The binder covers a patch where a helix of the target runs alongside a strand, offering nonpolar side chains, several acidic groups and backbone available for hydrogen bonding. The target is a putative pterin-4-alpha-carbinolamine dehydratase from Agromyces, and the binder is an 87-residue minibinder that meets it mainly through its first helix and first strand. Every structure and outcome here is a computational prediction, and none comes from an experiment.

Target sequence: MAGGPAGEQHGRMDRHTLLSREDVATDLEGSGFRHDGERLTAEFRTADFASAVRLLDTVAVEADSMNHHPDVHLGWGRIEFDLLSHDVGGVTARDVALARRIGEIASEQGAAVG

Starting binder sequence: MNISKKDDRRIVHKSFMFAFKNLKDEPAYKIKRESAKEEDGYRIFEFTLTEDGKARLIIAIKKDGKKVTADVTLYKNGDVIDKLLIE

Predicted complex (target, then binder):
């Protein structure tokens, strides 16, 4: 089975191009993120608070590596990531790239969408 | 300065666990990185941890020879409420 990404980026690596809900839908498949009209958002459930913090600390290091950072809401057994490129006032390819990376990290750590 | 991703993960994890242990009565956290800078041989990160912005975490990382350490300070309402040294 073709395991490559079904959704092509269509050259969406432009750092400043604002992306609509339709523009990103395919790229976000499987990541747990959705475009809510303003930003990308995802919520993950974990076994306990320590597991949510472990997910957070891994994402934080990755965000530093990419020089792009989410806003985070954290409670017992759940963590939400919100992504927006404030310099352009919307969702860009950088947001999508980080969202996909967070989804991979969450999957690797066994966090459930939702 | 050359700090590995493994050292970064170790320090960030311990810093967050320290902070949230000290803030266990909070119903939820809103975490935002406010700044990252290098000053006087330290790499310094600042986070806010609560919606009202009154809980702040400062992580000052340095490399002394081959050893990477961090001074972590947790503030609430401008007052230091606890500190941690990560070795």

Each step makes one edit to the binder and ranks the variant against the incumbent, the best design so far.

## Step 1: F20A

Q: How would you characterise the impact of F20A, in the binder's first helix, on the bound state?

A: The bound state is predicted to be strongly destabilised, so the starting design remains the incumbent. Binder Phe20 rests against target Phe49, Val53 and Leu74. With alanine, the binder cannot be placed reliably on the target, presumably because a methyl group leaves this nonpolar patch uncovered.

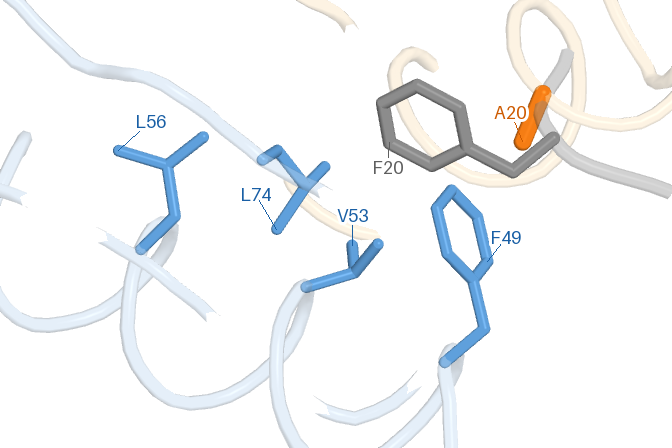
The F20A edit is shown with the old side chain in gray, the new one in orange, and target Phe49, Val53, Leu56 and Leu74 in blue. Here and below, any dashes link polar atoms that lie close in one sampled model; the description keeps to bonds found in a majority of the models.

## Step 2: K30H

Q: If we swap in K30H, on the first strand, does the binder hold onto the target any differently?

A: Yes, it is predicted to hold on far better, and this variant becomes the incumbent. Lysine and histidine both lie against target His73, though a ring may fit against that ring more snugly. Elsewhere, binder Arg9 gains a salt bridge to target Asp64, while the binder's helix loses some contact with target Asp57 and Val61. These changes do not clearly explain so large a gain.

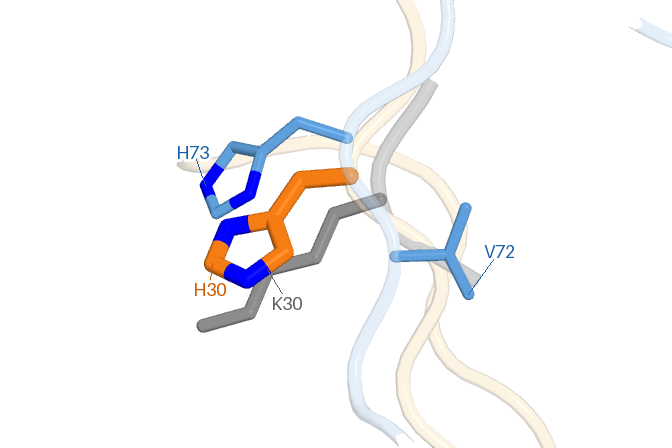
The K30H edit is shown beside target Val72 and His73.

## Step 3: F20W

Q: Suppose the incumbent acquires F20W in its first helix: which direction would binding move?

A: Sharply downward, by prediction, so binder Phe20 stays. In the incumbent it touches target Phe49 and Leu74, whereas the tryptophan variant has no dependable bound arrangement. Being aromatic is evidently not enough, and the larger double ring may not fit.

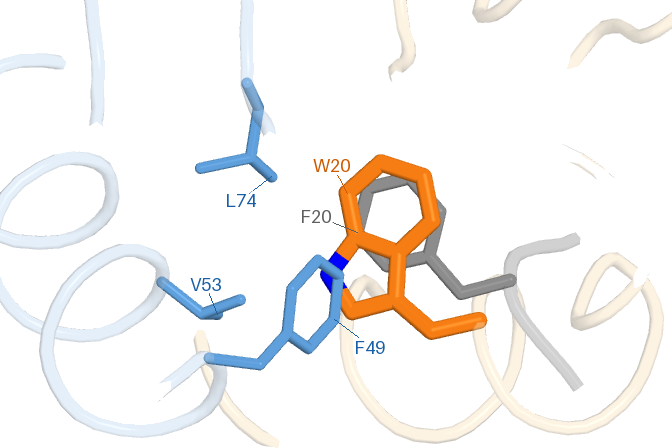
The F20W edit appears with target Phe49, Val53 and Leu74.

## Step 4: I31V

Q: What impact does I31V, on the first strand, have on the bound state?

A: The modelled bound state is about as stable as before, and the incumbent keeps Ile31. Both residues make a backbone hydrogen bond with target Val72, and valine also touches target Leu56, while the binder's helix trades a few contacts. Valine, likewise nonpolar and branched near the backbone, probably suits the strand about as well.

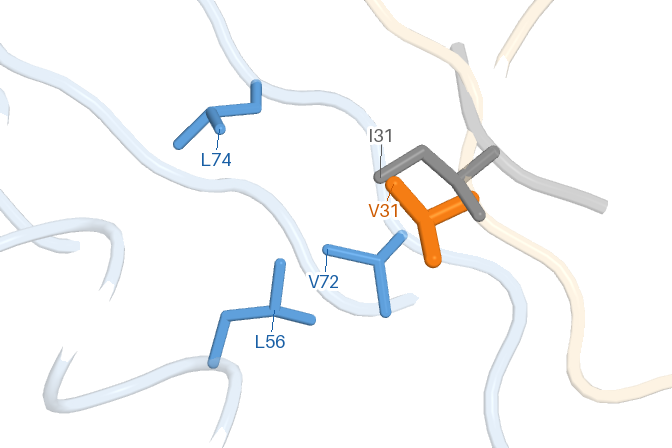
Target Leu56, Val72 and Leu74 are drawn with the I31V edit.

## Step 5: R9S

Q: With R9S in its first helix, does the binder hold on any differently?

A: Yes, it is expected to lose some hold, and the edit is dropped. Binder Arg9 leans on target Val61 and forms a salt bridge with target Asp64; serine instead hydrogen bonds to target Asp57. That bond, even with new contacts from binder Lys5 and Asp8, apparently fails to replace the long side chain.

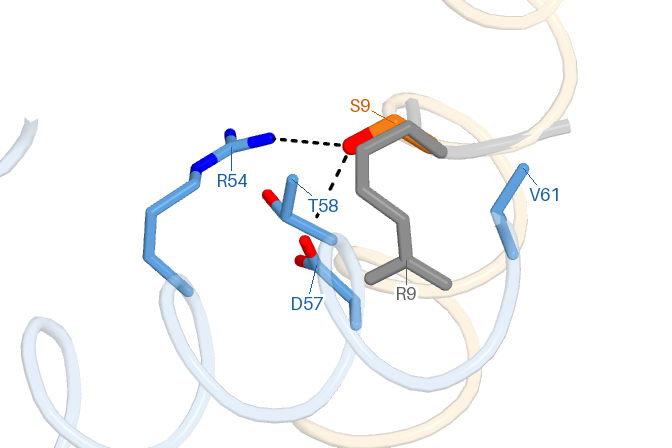
The R9S edit is shown with target Arg54, Asp57, Thr58 and Val61, the old binder laid onto the new pose.

## Step 6: V12F

Q: If the incumbent takes on V12F in its first helix, which way would binding go?

A: Steeply upward, according to the prediction, and this variant takes over as incumbent. Binder Val12 has no lasting contact with the target, whereas phenylalanine reaches target Asp57, Ala60 and Val61. The small alanine plausibly leaves room for a ring to settle against the target's helix. Binder Lys5 and Asp8 also gain contacts, although binder Arg9 loses its salt bridge.

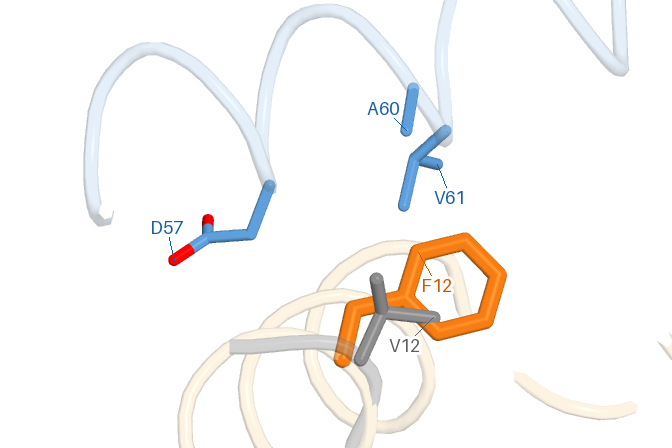
The V12F edit is shown with target Asp57, Ala60 and Val61, the old binder superposed on the new pose.

## Step 7: R9N

Q: How does R9N, in the first helix, affect the bound state?

A: The computed bound state is greatly destabilised, and the incumbent stands. Binder Arg9 now lies along target Thr58 and Val61, of which asparagine touches only Val61. The salt bridge from binder Arg33 to target Asp64 also disappears. A short polar group may be a poor substitute for arginine's hydrocarbon stem.

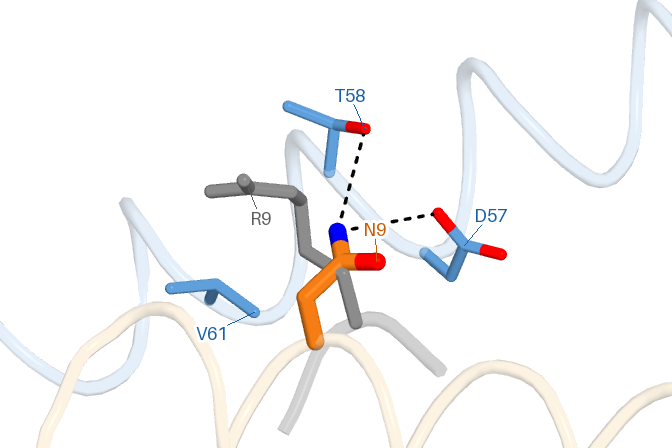
The R9N edit appears beside target Asp57, Thr58 and Val61.

## Step 8: K32Y

Q: Does swapping in K32Y, on the first strand, change the binder's hold?

A: Yes, its predicted hold is far weaker, so binder Lys32 stays. The lysine lies against target Asp71, and the tyrosine variant yields no trustworthy placement. A flexible, positive side chain probably suits this acidic neighbour better than a bulky ring does.

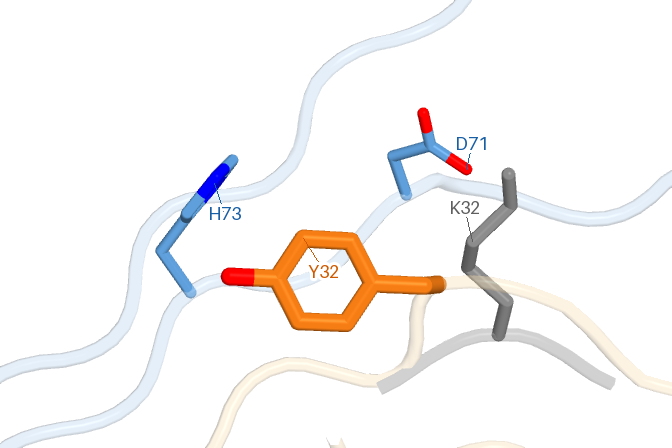
The K32Y edit is shown with target Asp71 and His73, the variant laid onto the earlier design's pose.

## Step 9: F20I

Q: Were the incumbent to acquire F20I in its first helix, where would binding move?

A: Far downward, as modelled, and the edit is set aside. Binder Phe20 now spans target Phe49, Val53, Leu56 and Leu74, of which isoleucine reaches only Phe49. Binder Ile31 and Arg33 lose contacts too. Together with alanine and tryptophan, this suggests that the site needs the size and flat shape of a phenyl ring.

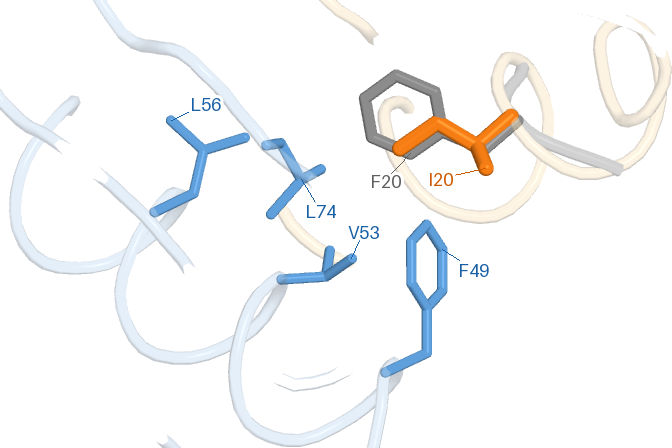
Target Phe49, Val53, Leu56 and Leu74 accompany the F20I edit.

## Step 10: D79E

Q: How would you describe the effect of D79E, on the fifth strand, on the bound state?

A: Its predicted stability is essentially unaltered, and the incumbent keeps Asp79. Neither residue makes a persistent contact with the target, so lengthening the side chain while keeping its charge presumably matters little.

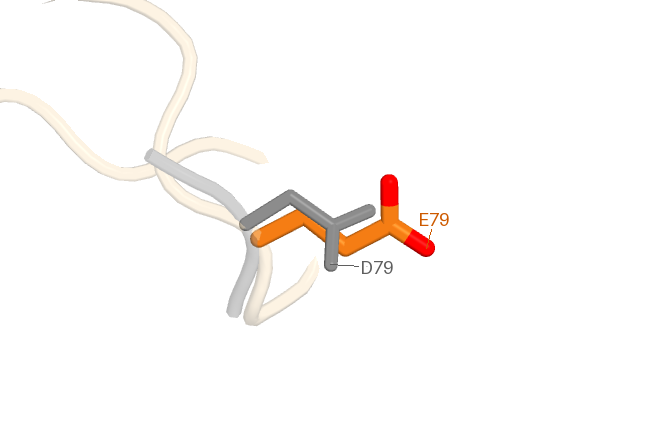
The D79E edit is shown with no target residue near enough to draw.

## Step 11: D8L

Q: If we put D8L into the first helix, does the binder grip any differently?

A: Yes, it is predicted to grip better, making this the new incumbent. Aspartate and leucine both touch target Val61, but leucine gives it a nonpolar partner and probably avoids the cost of shielding a charge from water. The gain comes even though binder Met17 leaves target Ala50 and binder Arg33 loses its salt bridge to target Asp64.

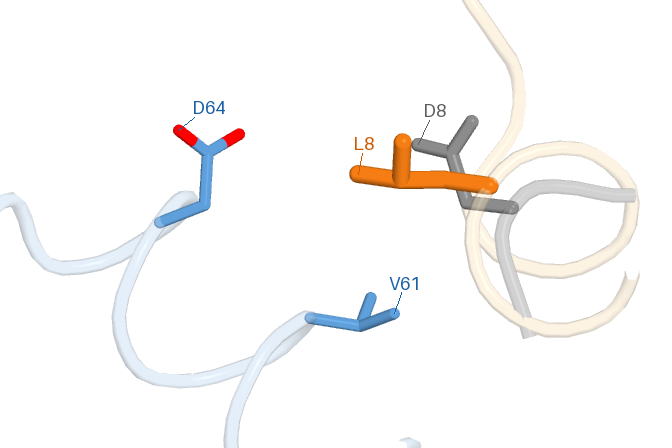
The D8L edit appears with target Val61 and Asp64.

## Step 12: R9L

Q: Imagine the incumbent with R9L in its first helix: which direction would binding move?

A: Probably nowhere; predicted binding stays about flat, and binder Arg9 is retained. Here arginine touches target Thr58, while leucine touches target Asp57, Thr58 and Val61, with some loss of contact at binder Phe12 and His13. Since leucine serves where serine and asparagine do not, albeit in different incumbents, hydrocarbon bulk seems more important than charge.

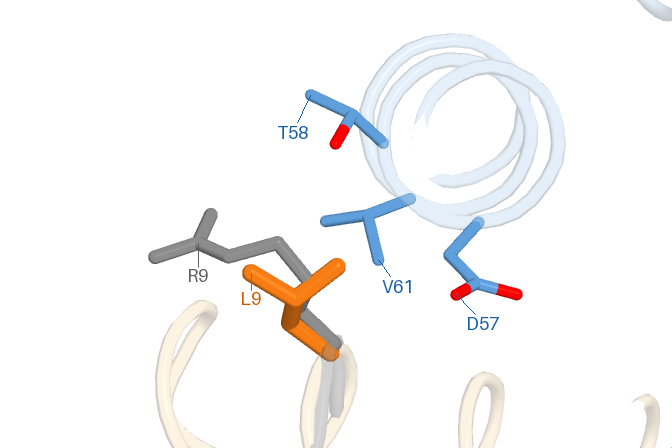
The R9L edit is drawn beside target Asp57, Thr58 and Val61.

## Step 13: I31Q

Q: What does I31Q, on the first strand, do to the bound state?

A: It is severely destabilised in the prediction, so binder Ile31 stays. Isoleucine nestles against target Leu56, Val72 and Leu74 and hydrogen bonds to the Val72 backbone. Glutamine only grazes target Leu56, Pro70, Asp71 and Val72, without that steady bond. Unlike valine, a polar amide probably sits badly in this greasy seam and loosens the strand pairing.

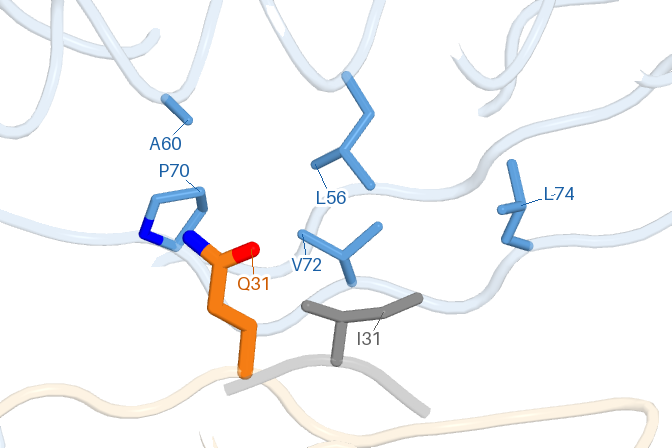
The I31Q edit is shown with target Leu56, Ala60, Pro70, Val72 and Leu74.

## Step 14: F12V

Q: With F12V swapped into the first helix, is the binder's hold any different?

A: Yes, the modelled hold is much weaker, and the incumbent keeps Phe12. The ring covers target Asp57, Ala60 and Val61, of which valine reaches only Asp57. This mirrors step 6 and suggests that binder Leu8 cannot stand in for the ring.

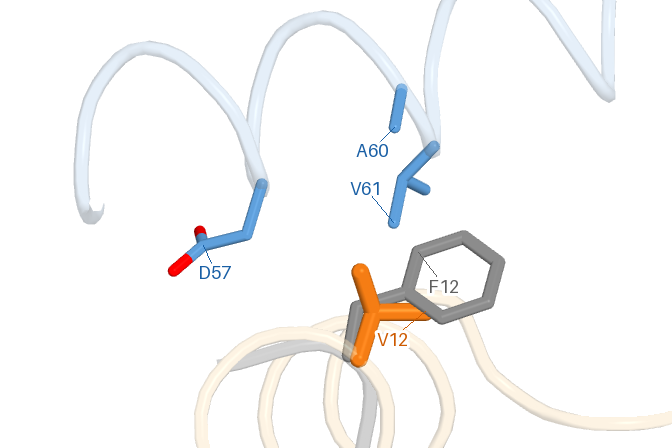
Target Asp57, Ala60 and Val61 are shown with the F12V edit.

## Step 15: Y29A

Q: If the incumbent acquires Y29A on its first strand, which way does binding shift?

A: A long way downward, as computed, so binder Tyr29 stays. Alanine preserves the backbone hydrogen bond to target Leu74 but gives up tyrosine's packing against target Phe49 and Leu74. Strand pairing alone appears insufficient without a side chain covering those residues.

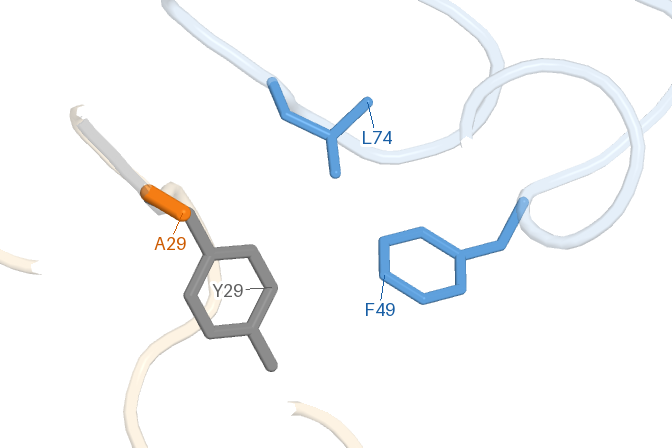
The Y29A edit appears beside target Phe49 and Leu74.

## Step 16: R43N

Q: How would you characterise the impact of R43N, on the second strand, on the bound state?

A: Its stability is predicted to be about the same, and the incumbent keeps Arg43. Asparagine loses the salt bridge to target Asp64, but binder Arg33 forms one instead, and binder Met17 regains target Ala50. The two arginines may be able to cover for each other.

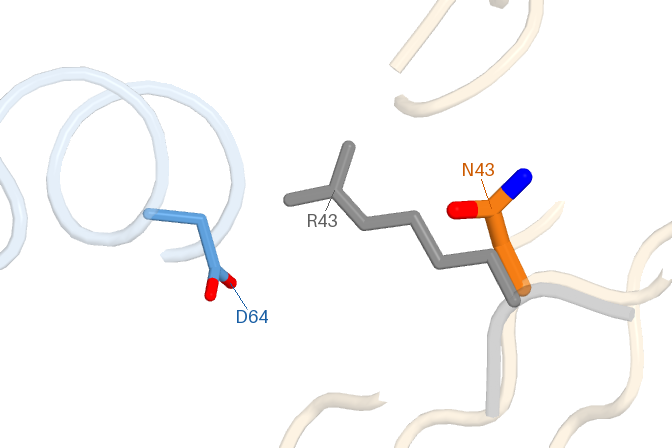
The R43N edit is shown with target Asp64.

## The best design and what the target wants

The best design overall carries K30H, V12F and D8L. It is predicted to bind far better than the start, with a confidently modelled interface.

Final binder sequence: MNISKKDLRRIFHKSFMFAFKNLKDEPAYHIKRESAKEEDGYRIFEFTLTEDGKARLIIAIKKDGKKVTADVTLYKNGDVIDKLLIE

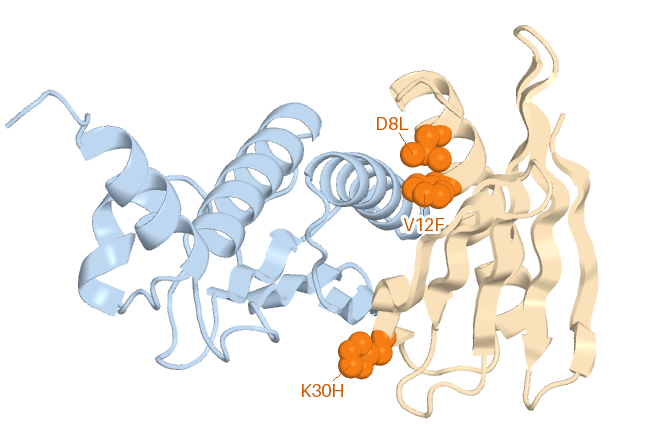
The whole final complex is shown with the target in pale blue, the binder in pale orange, and side chains that differ from the start as orange spheres.

Along the binder's helix, the predictions favor nonpolar side chains of well-matched size: Phe20 on the patch around target Phe49 and Leu74, Phe12 over target Ala60, and Leu8 against target Val61. Binder position 9 accepts arginine or leucine.

Along the binder's first strand, they favor backbone pairing with target Val72 and Leu74, supported by binder Tyr29 and by isoleucine or valine at position 31. Binder His30 is preferred beside target His73, and binder Lys32 beside target Asp71. Binder positions 43 and 79 tolerate the edits tried, and no particular salt bridge to target Asp64 appears essential.

On the binder, the predictions argue against shrinking the side chains of Phe12 or Tyr29, and against making Phe20 smaller, larger or branched. They also disfavor short polar residues at position 9, a polar amide at 31 and tyrosine at 32.